User: The target is an acyl-CoA thioesterase from Pseudomonadota, with this sequence: MQMLENKIIQRVEWGDCDAADIVFYPQYFRWFDRATAALFESVGLPVRKLSETYGVLGIPLVDASASFRSPSTYGDDLEITTHIQEWRSKTFVLSHRMMNGDRLAVEGTEIRVWAEKHPTEPGRIRAKRIPDELKALIPAKT

The starting minibinder is: SKEERFNKLFKKLVEKYKKEGLSDEEAMLKLAESWLGDSEGRKAIVKLAQKELPEKEQVEFLIKLNKAVREFAEEKAKQ

Co-folded model of the target and the binder:
């Protein structure tokens, strides 16, 4: 089964850069979040639709990590590709790769949970099983 | 009815690719390639579903479309 991969283009703007004229590293994490949202939007499931359709709070982050392979600067266009690396029972792993032209700029990983509002404990969340149809809609690479 | 709207939209998608001089089978393959392997093609299909269907029917249509194109692609791979 072919893995589903999504691609967005992120232009590096003046406000994304620090005093050394390279991307201020927290911006990459904002872009991971955008890329994850774009993957789901690409199959018709923006966050609001997830809550309306499945009763979840969205896809809260459990873990995020990045490897910064080369810097990027104002005016660069980053091609960000995203796919589901692994579906688990109640969590899933995303992989991100950012290319600056032919140069690898950043690799990232996010772990997110399929979670609902806790049915009896205000302010708490509860993980729930990911629907098989969602796993089929966005196939992982095993 | 919902079924009529789904059938109409599916036919509209297939016909989009037939206007390029393709047979029904070739058009269906192009639709499958757009959905499965082309981020921009997938986004265009989603935008059309958002335009043509009531909001609460959109996800159901896309799941059915995904199933149909994957089954078609798997059947073609056996041949």
């Amino acid at each position: 089964m072919q893995m589903l991969e999504n691609k967005i283009i992120q232009r590096v703007e003046w406000g994304d850069c620090d005093a050394a004229d390279i991307v201020f590293y927290p911006q990459y994490f904002r872009w991971f979040d955008r890329a994850t949202a774009a993957l789901f939007e690409s199959v018709g499931l923006p966050v609001r639709k997830l809550s309306e359709t499945y009763g979840v709070l969205g896809i809260p982050l459990v873990d995020a990590s990045a490897s910064f392979r080369s810097p990027s600067t104002y005016g660069d266009d980053l091609e960000i590709t995203t796919h589901i690396q692994e579906w688990r029972s109640k969590t899933f792993v995303l992989s991100h790769r950012m290319m600056n032209g032919d140069r690898l700029a950043v690799e990232g990983t996010e772990i997110r949970v399929w979670a609902e509002k806790h049915p009896t404990e205000p302010g708490r969340i509860r993980a729930k099983r990911i629907p098989d149809e969602l796993k089929a809609l966005i196939p992982a690479k095993t | 009815s919902k079924e009529e709207r789904f059938n109409k939209l599916f036919k509209k998608l297939v016909e989009k690719y037939k206007k390029e001089g393709l047979s029904d089978e070739e058009a269906m393959l192009k639709l499958a390639e757009s959905w499965l392997g082309d981020s921009e093609g997938r986004k265009a299909i989603v935008k059309l579903a958002q335009k043509e269907l009531p909001e609460k029917e959109q996800v159901e249509f896309l799941i059915k479309l995904n199933k149909a194109v994957r089954e078609f692609a798997e059947e073609k791979a056996k041949q």

Advisor: All structures and effects on binding described here are computed predictions, with nothing measured.

User: What does Leu36→Val do in the binder's second helix?

Advisor: Predicted binding is improved, and this candidate becomes the current lead. Leu36 only grazes the target's Gln2, whereas valine packs against it. The shorter, branched side chain may sit more comfortably beside the target's N-terminal segment.

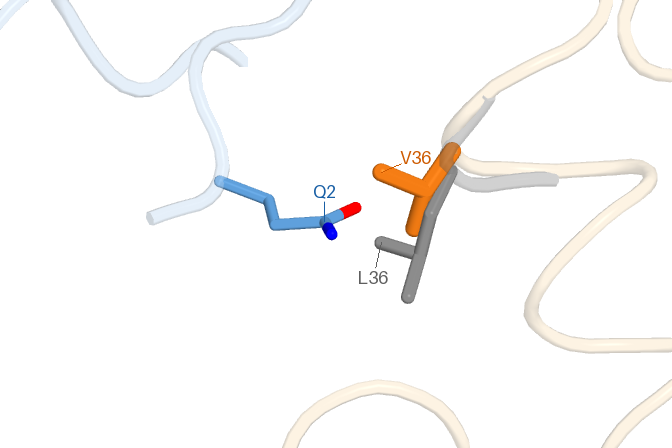
Leu36→Val beside the target's Gln2, with the old side chain in gray, the new one in orange and target residues in blue. In every panel, a dashed line is a polar contact in that particular model; the description keeps to bonds found in a majority of the models.

User: What about Arg42→Gln in the binder's third helix?

Advisor: Predicted affinity decreases sharply, and no reliable binding pose emerges. The binder's Arg42 packs against the target's Leu4 and Ser42, and hydrogen-bonds to Asn6, Ser42 and the backbone of Glu5. Glutamine is polar too, but probably lacks the reach and donors to replace that network.

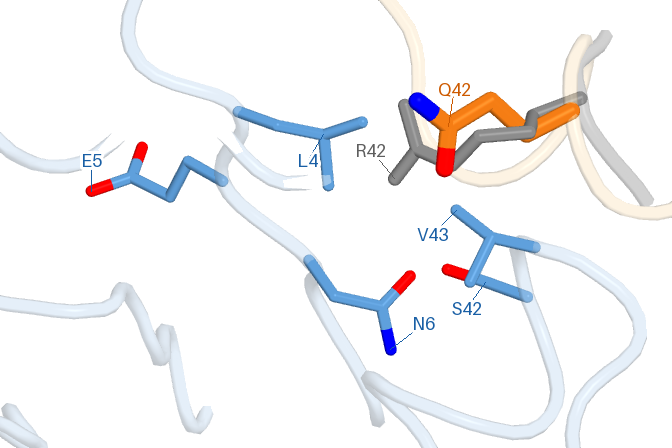
Arg42→Gln laid onto the earlier design's pose, near the target's Leu4, Glu5, Asn6, Ser42 and Val43.

User: And Val36→Ala?

Advisor: This mutation is expected to hurt badly. Valine packs against the target's Gln2, while alanine merely brushes the stretch from Gln2 to Glu5. A lone methyl group seems too small to fill the space, so Val36 stays.

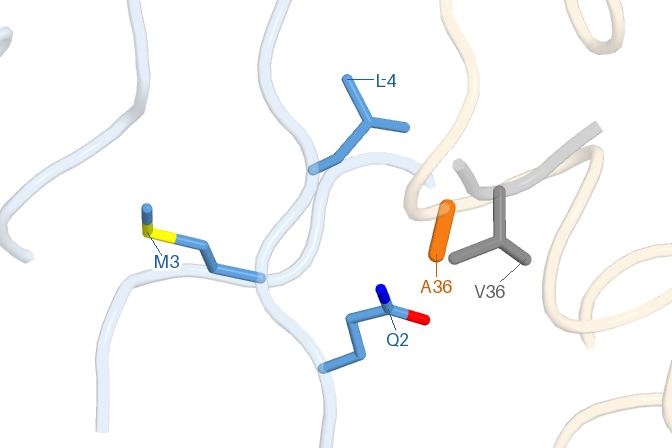
Val36→Ala beside the target's Gln2, Met3 and Leu4.

User: How does Arg42→Trp fare?

Advisor: It underperforms in silico by a wide margin, with no dependable pose. Tryptophan offers plenty of surface, but its rigid ring has a single donor and is unlikely to reproduce arginine's bonds to the target's Glu5 backbone, Asn6 and Ser42.

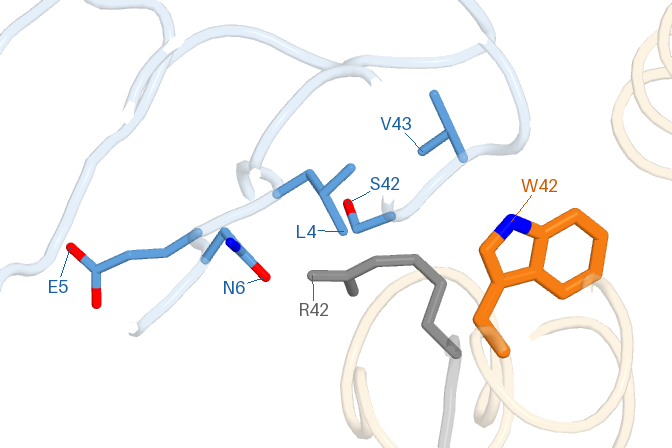
Arg42→Trp near the target's Leu4, Glu5, Asn6, Ser42 and Val43.

User: What happens with Val59→Trp in the binder's fourth helix?

Advisor: Predicted binding is greatly reduced, and the candidate cannot be placed on the target with confidence. Val59 makes a nonpolar contact with the target's Leu45. Tryptophan is also hydrophobic, so its much greater bulk is the likely problem.

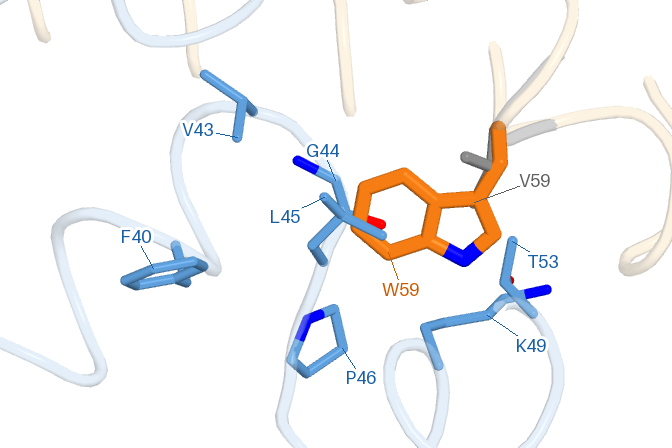
Val59→Trp laid onto the earlier design's pose, near target residues including Val43, Leu45, Lys49 and Thr53.

User: And Ser39→Arg in the third helix?

Advisor: Predicted affinity drops steeply, leaving no trustworthy pose. The binder's Ser39 lies against the target's Asn6 and hydrogen-bonds to both it and the Lys7 backbone. A small hydroxyl suits such close contact with a strand, where arginine probably has no room.

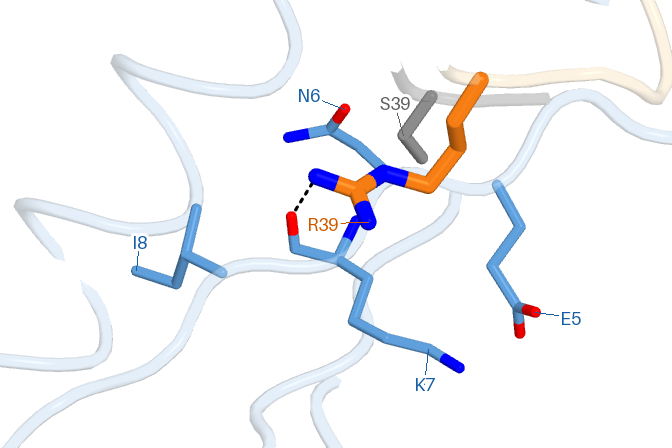
Ser39→Arg beside the target's Glu5, Asn6, Lys7 and Ile8.

User: What does Arg70→Gln do in the fourth helix?

Advisor: It outperforms the current lead in silico and takes its place, carrying Val36 along. Arg70 hydrogen-bonds to the backbone of the target's Gln2 and rests on Pro139, while glutamine packs against Met1 instead.

Elsewhere, the binder's Trp35 gains packing with the target's Leu4 and Leu137, plus a hydrogen bond to the Leu137 backbone. The binder's Val46 and Val59 lose contact with the target's Gly44 and Leu45, and its Glu55 loses a backbone hydrogen bond to Lys49. The benefit may come from this shift toward Trp35 more than from glutamine's own contact.

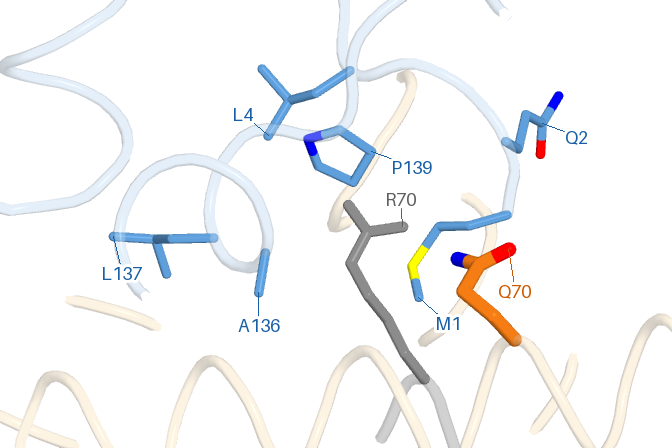
Arg70→Gln among the target's Met1, Gln2, Leu4, Ala136, Leu137 and Pro139.

User: How about Lys43→Met in the third helix?

Advisor: It is expected to hurt considerably, although both side chains pack against the target's Ser42. The binder's Val59 and Asn66 gain packing on the target's Leu45 and Leu137, respectively. However, its Trp35 loses the bond to the Leu137 backbone, and its Val36 loses the target's Met3 and Leu4. Those distant losses may matter, but the local contact does not explain the result.

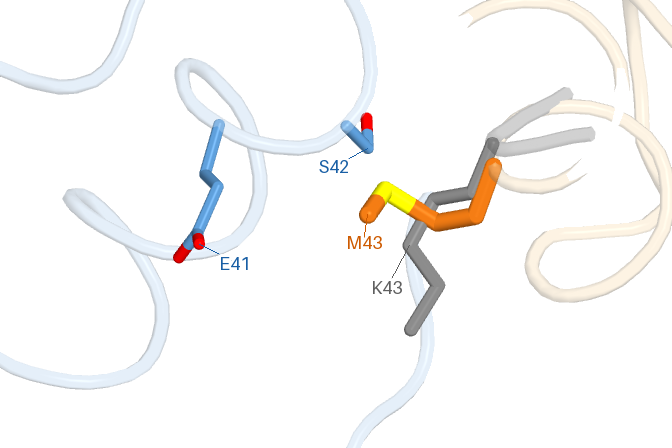
Lys43→Met beside the target's Glu41 and Ser42.

User: What about Gln58→Asp in the fourth helix?

Advisor: Predicted binding is much reduced, and no convincing pose is found. The binder's Gln58 hardly reaches the target's Lys49, so there is little contact to lose, and an acid might seem a good partner for lysine. The contacts leave this outcome unexplained.

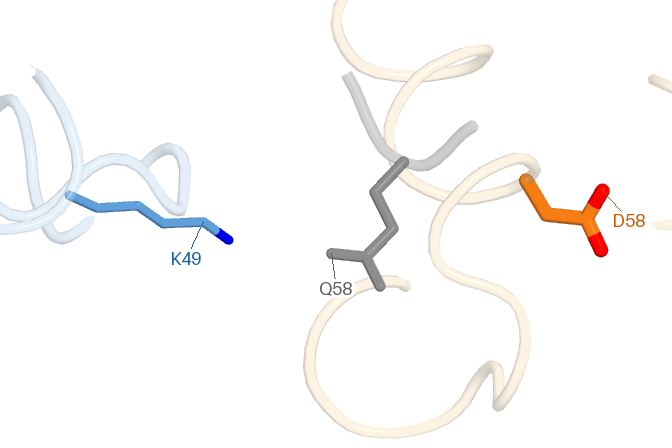
Gln58→Asp laid onto the earlier design's pose, beside the target's Lys49.

User: And Lys43→Arg?

Advisor: Predicted affinity decreases, though less than with methionine. Lysine packs against the target's Ser42, while arginine only skims Ala38 and Ser42. The binder's Gln58 gains a hydrogen bond to the target's Lys49, but its Val36 loses the target's Met3. Positive charge may count for something here, yet it is not enough by itself, and Lys43 stays.

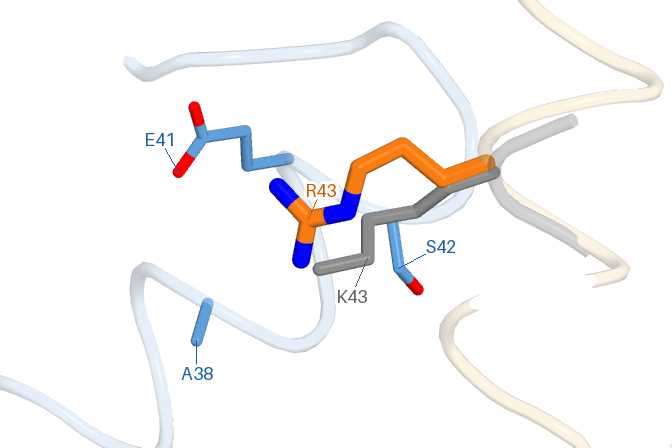
Lys43→Arg near the target's Ala38, Glu41 and Ser42.

User: What comes of Asn66→Ala in the fourth helix?

Advisor: The mutation is expected to help, and it joins Val36 and Gln70 in the current lead. Asn66 makes only glancing contact with the target's Met1, Ala136 and Pro139, whereas alanine packs against Leu137. The binder's Val46, Val59 and Glu55 recover their lost contacts with the target's Gly44, Leu45 and Lys49, though its Gln70 leaves Met1. A small, nonpolar, helix-friendly residue plausibly lets this helix settle better against the target.

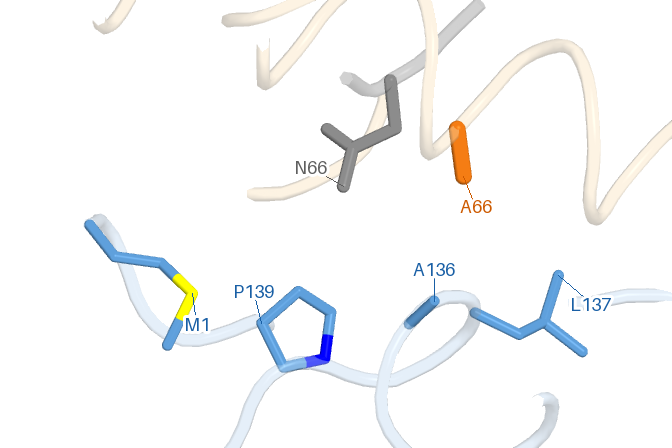
Asn66→Ala near the target's Met1, Ala136, Leu137 and Pro139.

User: How does Arg42→Gly compare?

Advisor: It underperforms heavily in silico and has no reliable pose. Glycine removes the side chain that packs on the target's Leu4 and Ser42 and bonds to Glu5, Asn6 and Ser42. It may also loosen the binder's helix.

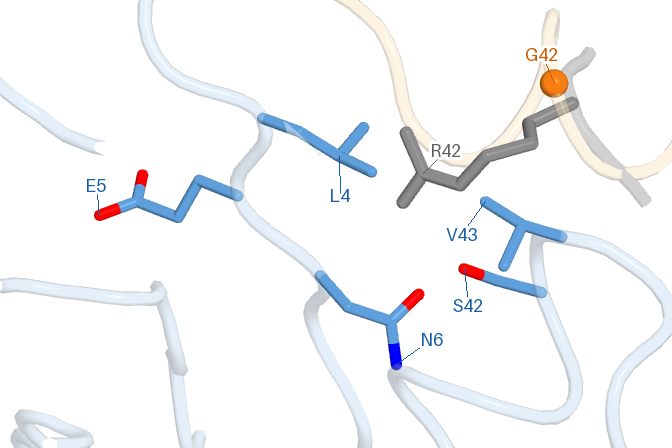
Arg42→Gly near the target's Leu4, Glu5, Asn6, Ser42 and Val43.

User: What about Val36→Leu, restoring the starting residue?

Advisor: Predicted binding is essentially unchanged, so Val36 is kept. In the current lead, valine packs against the target's Gln2, Met3, Leu4 and Pro139 and forms a backbone-to-backbone hydrogen bond with Glu5. Leucine does the same, except that it trades Met3 for Met1. The binder's Trp35 and Glu55 lose their backbone-mediated hydrogen bonds to the target's Leu137 and Lys49. Leucine packs far better here than in the starting design, which suggests that valine's earlier advantage depends on the rest of the binder.

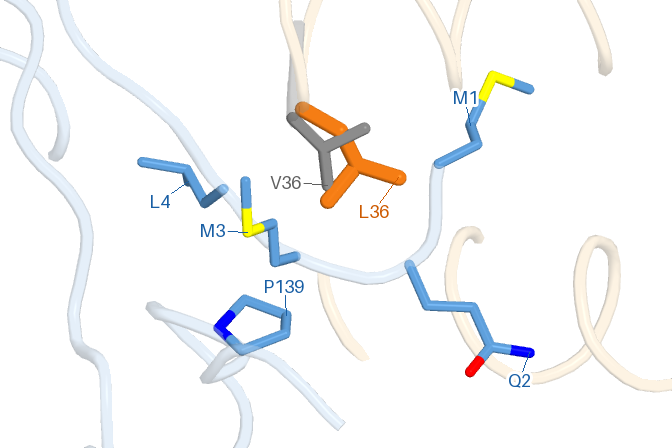
Val36→Leu among the target's Met1, Gln2, Met3, Leu4 and Pro139.

User: And Lys67→Arg in the fourth helix?

Advisor: Predicted affinity stays about level, and the mutation is not carried forward. Both side chains rest on the target's Ala136, so the two long, basic residues appear interchangeable. The binder's Gln70 gains a hydrogen bond to the backbone of that alanine, without a clear benefit.

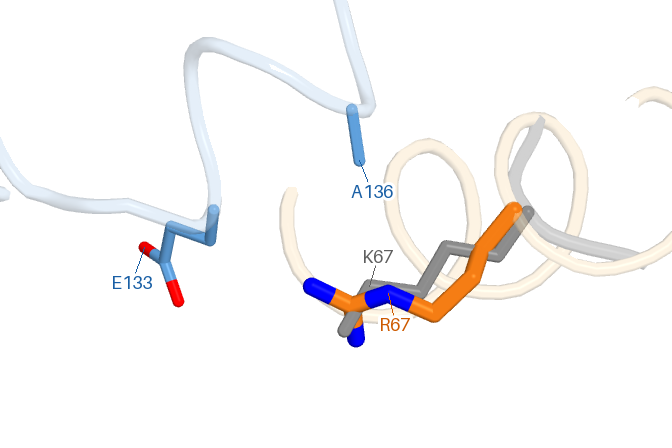
Lys67→Arg beside the target's Glu133 and Ala136.

User: What does Ile63→Leu do in the same helix?

Advisor: It is expected to hurt, so Ile63 remains. Either residue packs against the target's Glu133 and Leu137, but with leucine the binder's Val36 loses the target's Met3, and its Lys67 loses Ala136. The two side chains match in size, so their different branching may be nudging the binder out of position.

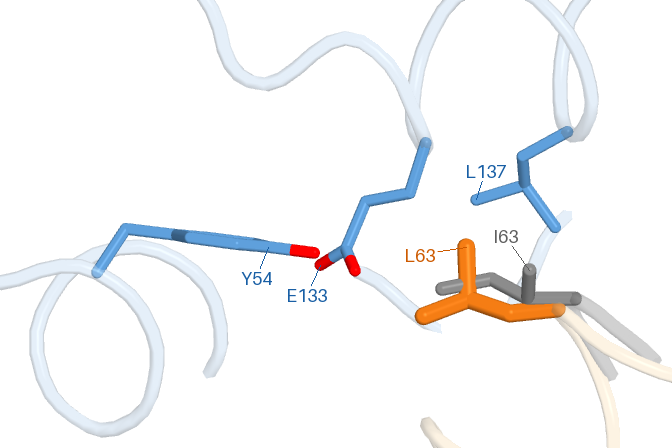
Ile63→Leu near the target's Tyr54, Glu133 and Leu137.

User: How about Arg42→Tyr?

Advisor: Predicted binding is severely reduced, again without a credible pose. Tyrosine's single hydroxyl probably cannot serve the target's Glu5 backbone, Asn6 and Ser42 together. Along with glutamine, tryptophan and glycine, it points to a need for arginine's combination of length, flexibility and hydrogen-bond donors.

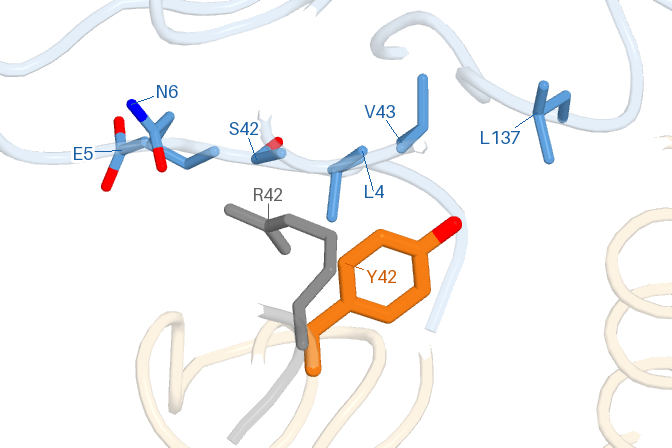
Arg42→Tyr near the target's Leu4, Glu5, Asn6, Ser42, Val43 and Leu137.

User: What does Gln58→Asp do now that Ala66 is present?

Advisor: The candidate underperforms the current lead in silico, though the drop is smaller than before. Where Gln58 only grazes the target's Lys49, aspartate forms a salt bridge with it. However, the binder's Glu55 loses both its salt bridge and its backbone hydrogen bond to that lysine, and its Val36 loses the target's Met3. The new acid seems to compete with Glu55 for the same partner, so Gln58 stays.

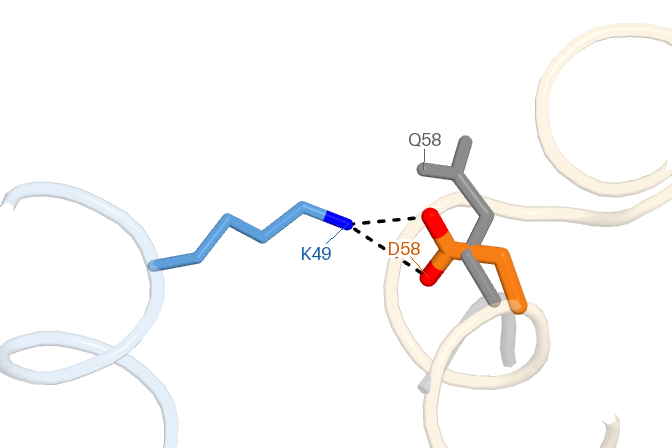
Gln58→Asp beside the target's Lys49.

User: Which design is best overall, and what does this target want from a binder?

Advisor: The best design carries Leu36→Val, Arg70→Gln and Asn66→Ala. Its predicted binding is greatly improved over the start, and its interface is modelled with confidence. Its sequence is: SKEERFNKLFKKLVEKYKKEGLSDEEAMLKLAESWVGDSEGRKAIVKLAQKELPEKEQVEFLIKLAKAVQEFAEEKAKQ

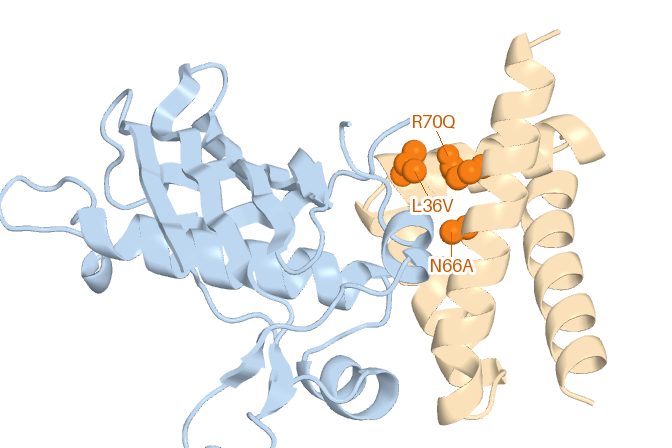
The final complex, with the target in pale blue, the binder in pale orange and the side chains that differ from the start as orange spheres.

The predictions favor a close-fitting polar core, with the binder's Arg42 bonding to the target's Glu5 backbone, Asn6 and Ser42, and its small Ser39 bonding to Asn6 and the Lys7 backbone. Beside these, the binder's Lys43 is preferred over methionine or arginine.

Around that core, they favor nonpolar side chains of the right size and shape. Binder position 36 suits valine, or leucine once Ala66 and Gln70 are present, against the target's N-terminal segment. The binder's compact Val59 meets the target's Leu45, and its Ile63 and Ala66 meet Leu137. Its Trp35 spans the target's Leu4, Val43 and Leu137, its Val46 covers Val43 and Gly44, and its Glu55 pairs with Arg48 and Lys49, although none of these three binder positions is tested by mutation. Further along the binder, position 67 accepts lysine or arginine, and position 70 favors glutamine over arginine.

In the binder, the predictions argue against replacing Arg42, adding bulk at 39 or 59, shrinking 36 to alanine, swapping Ile63 for leucine, or placing aspartate at 58, where a new salt bridge comes at the cost of an existing one.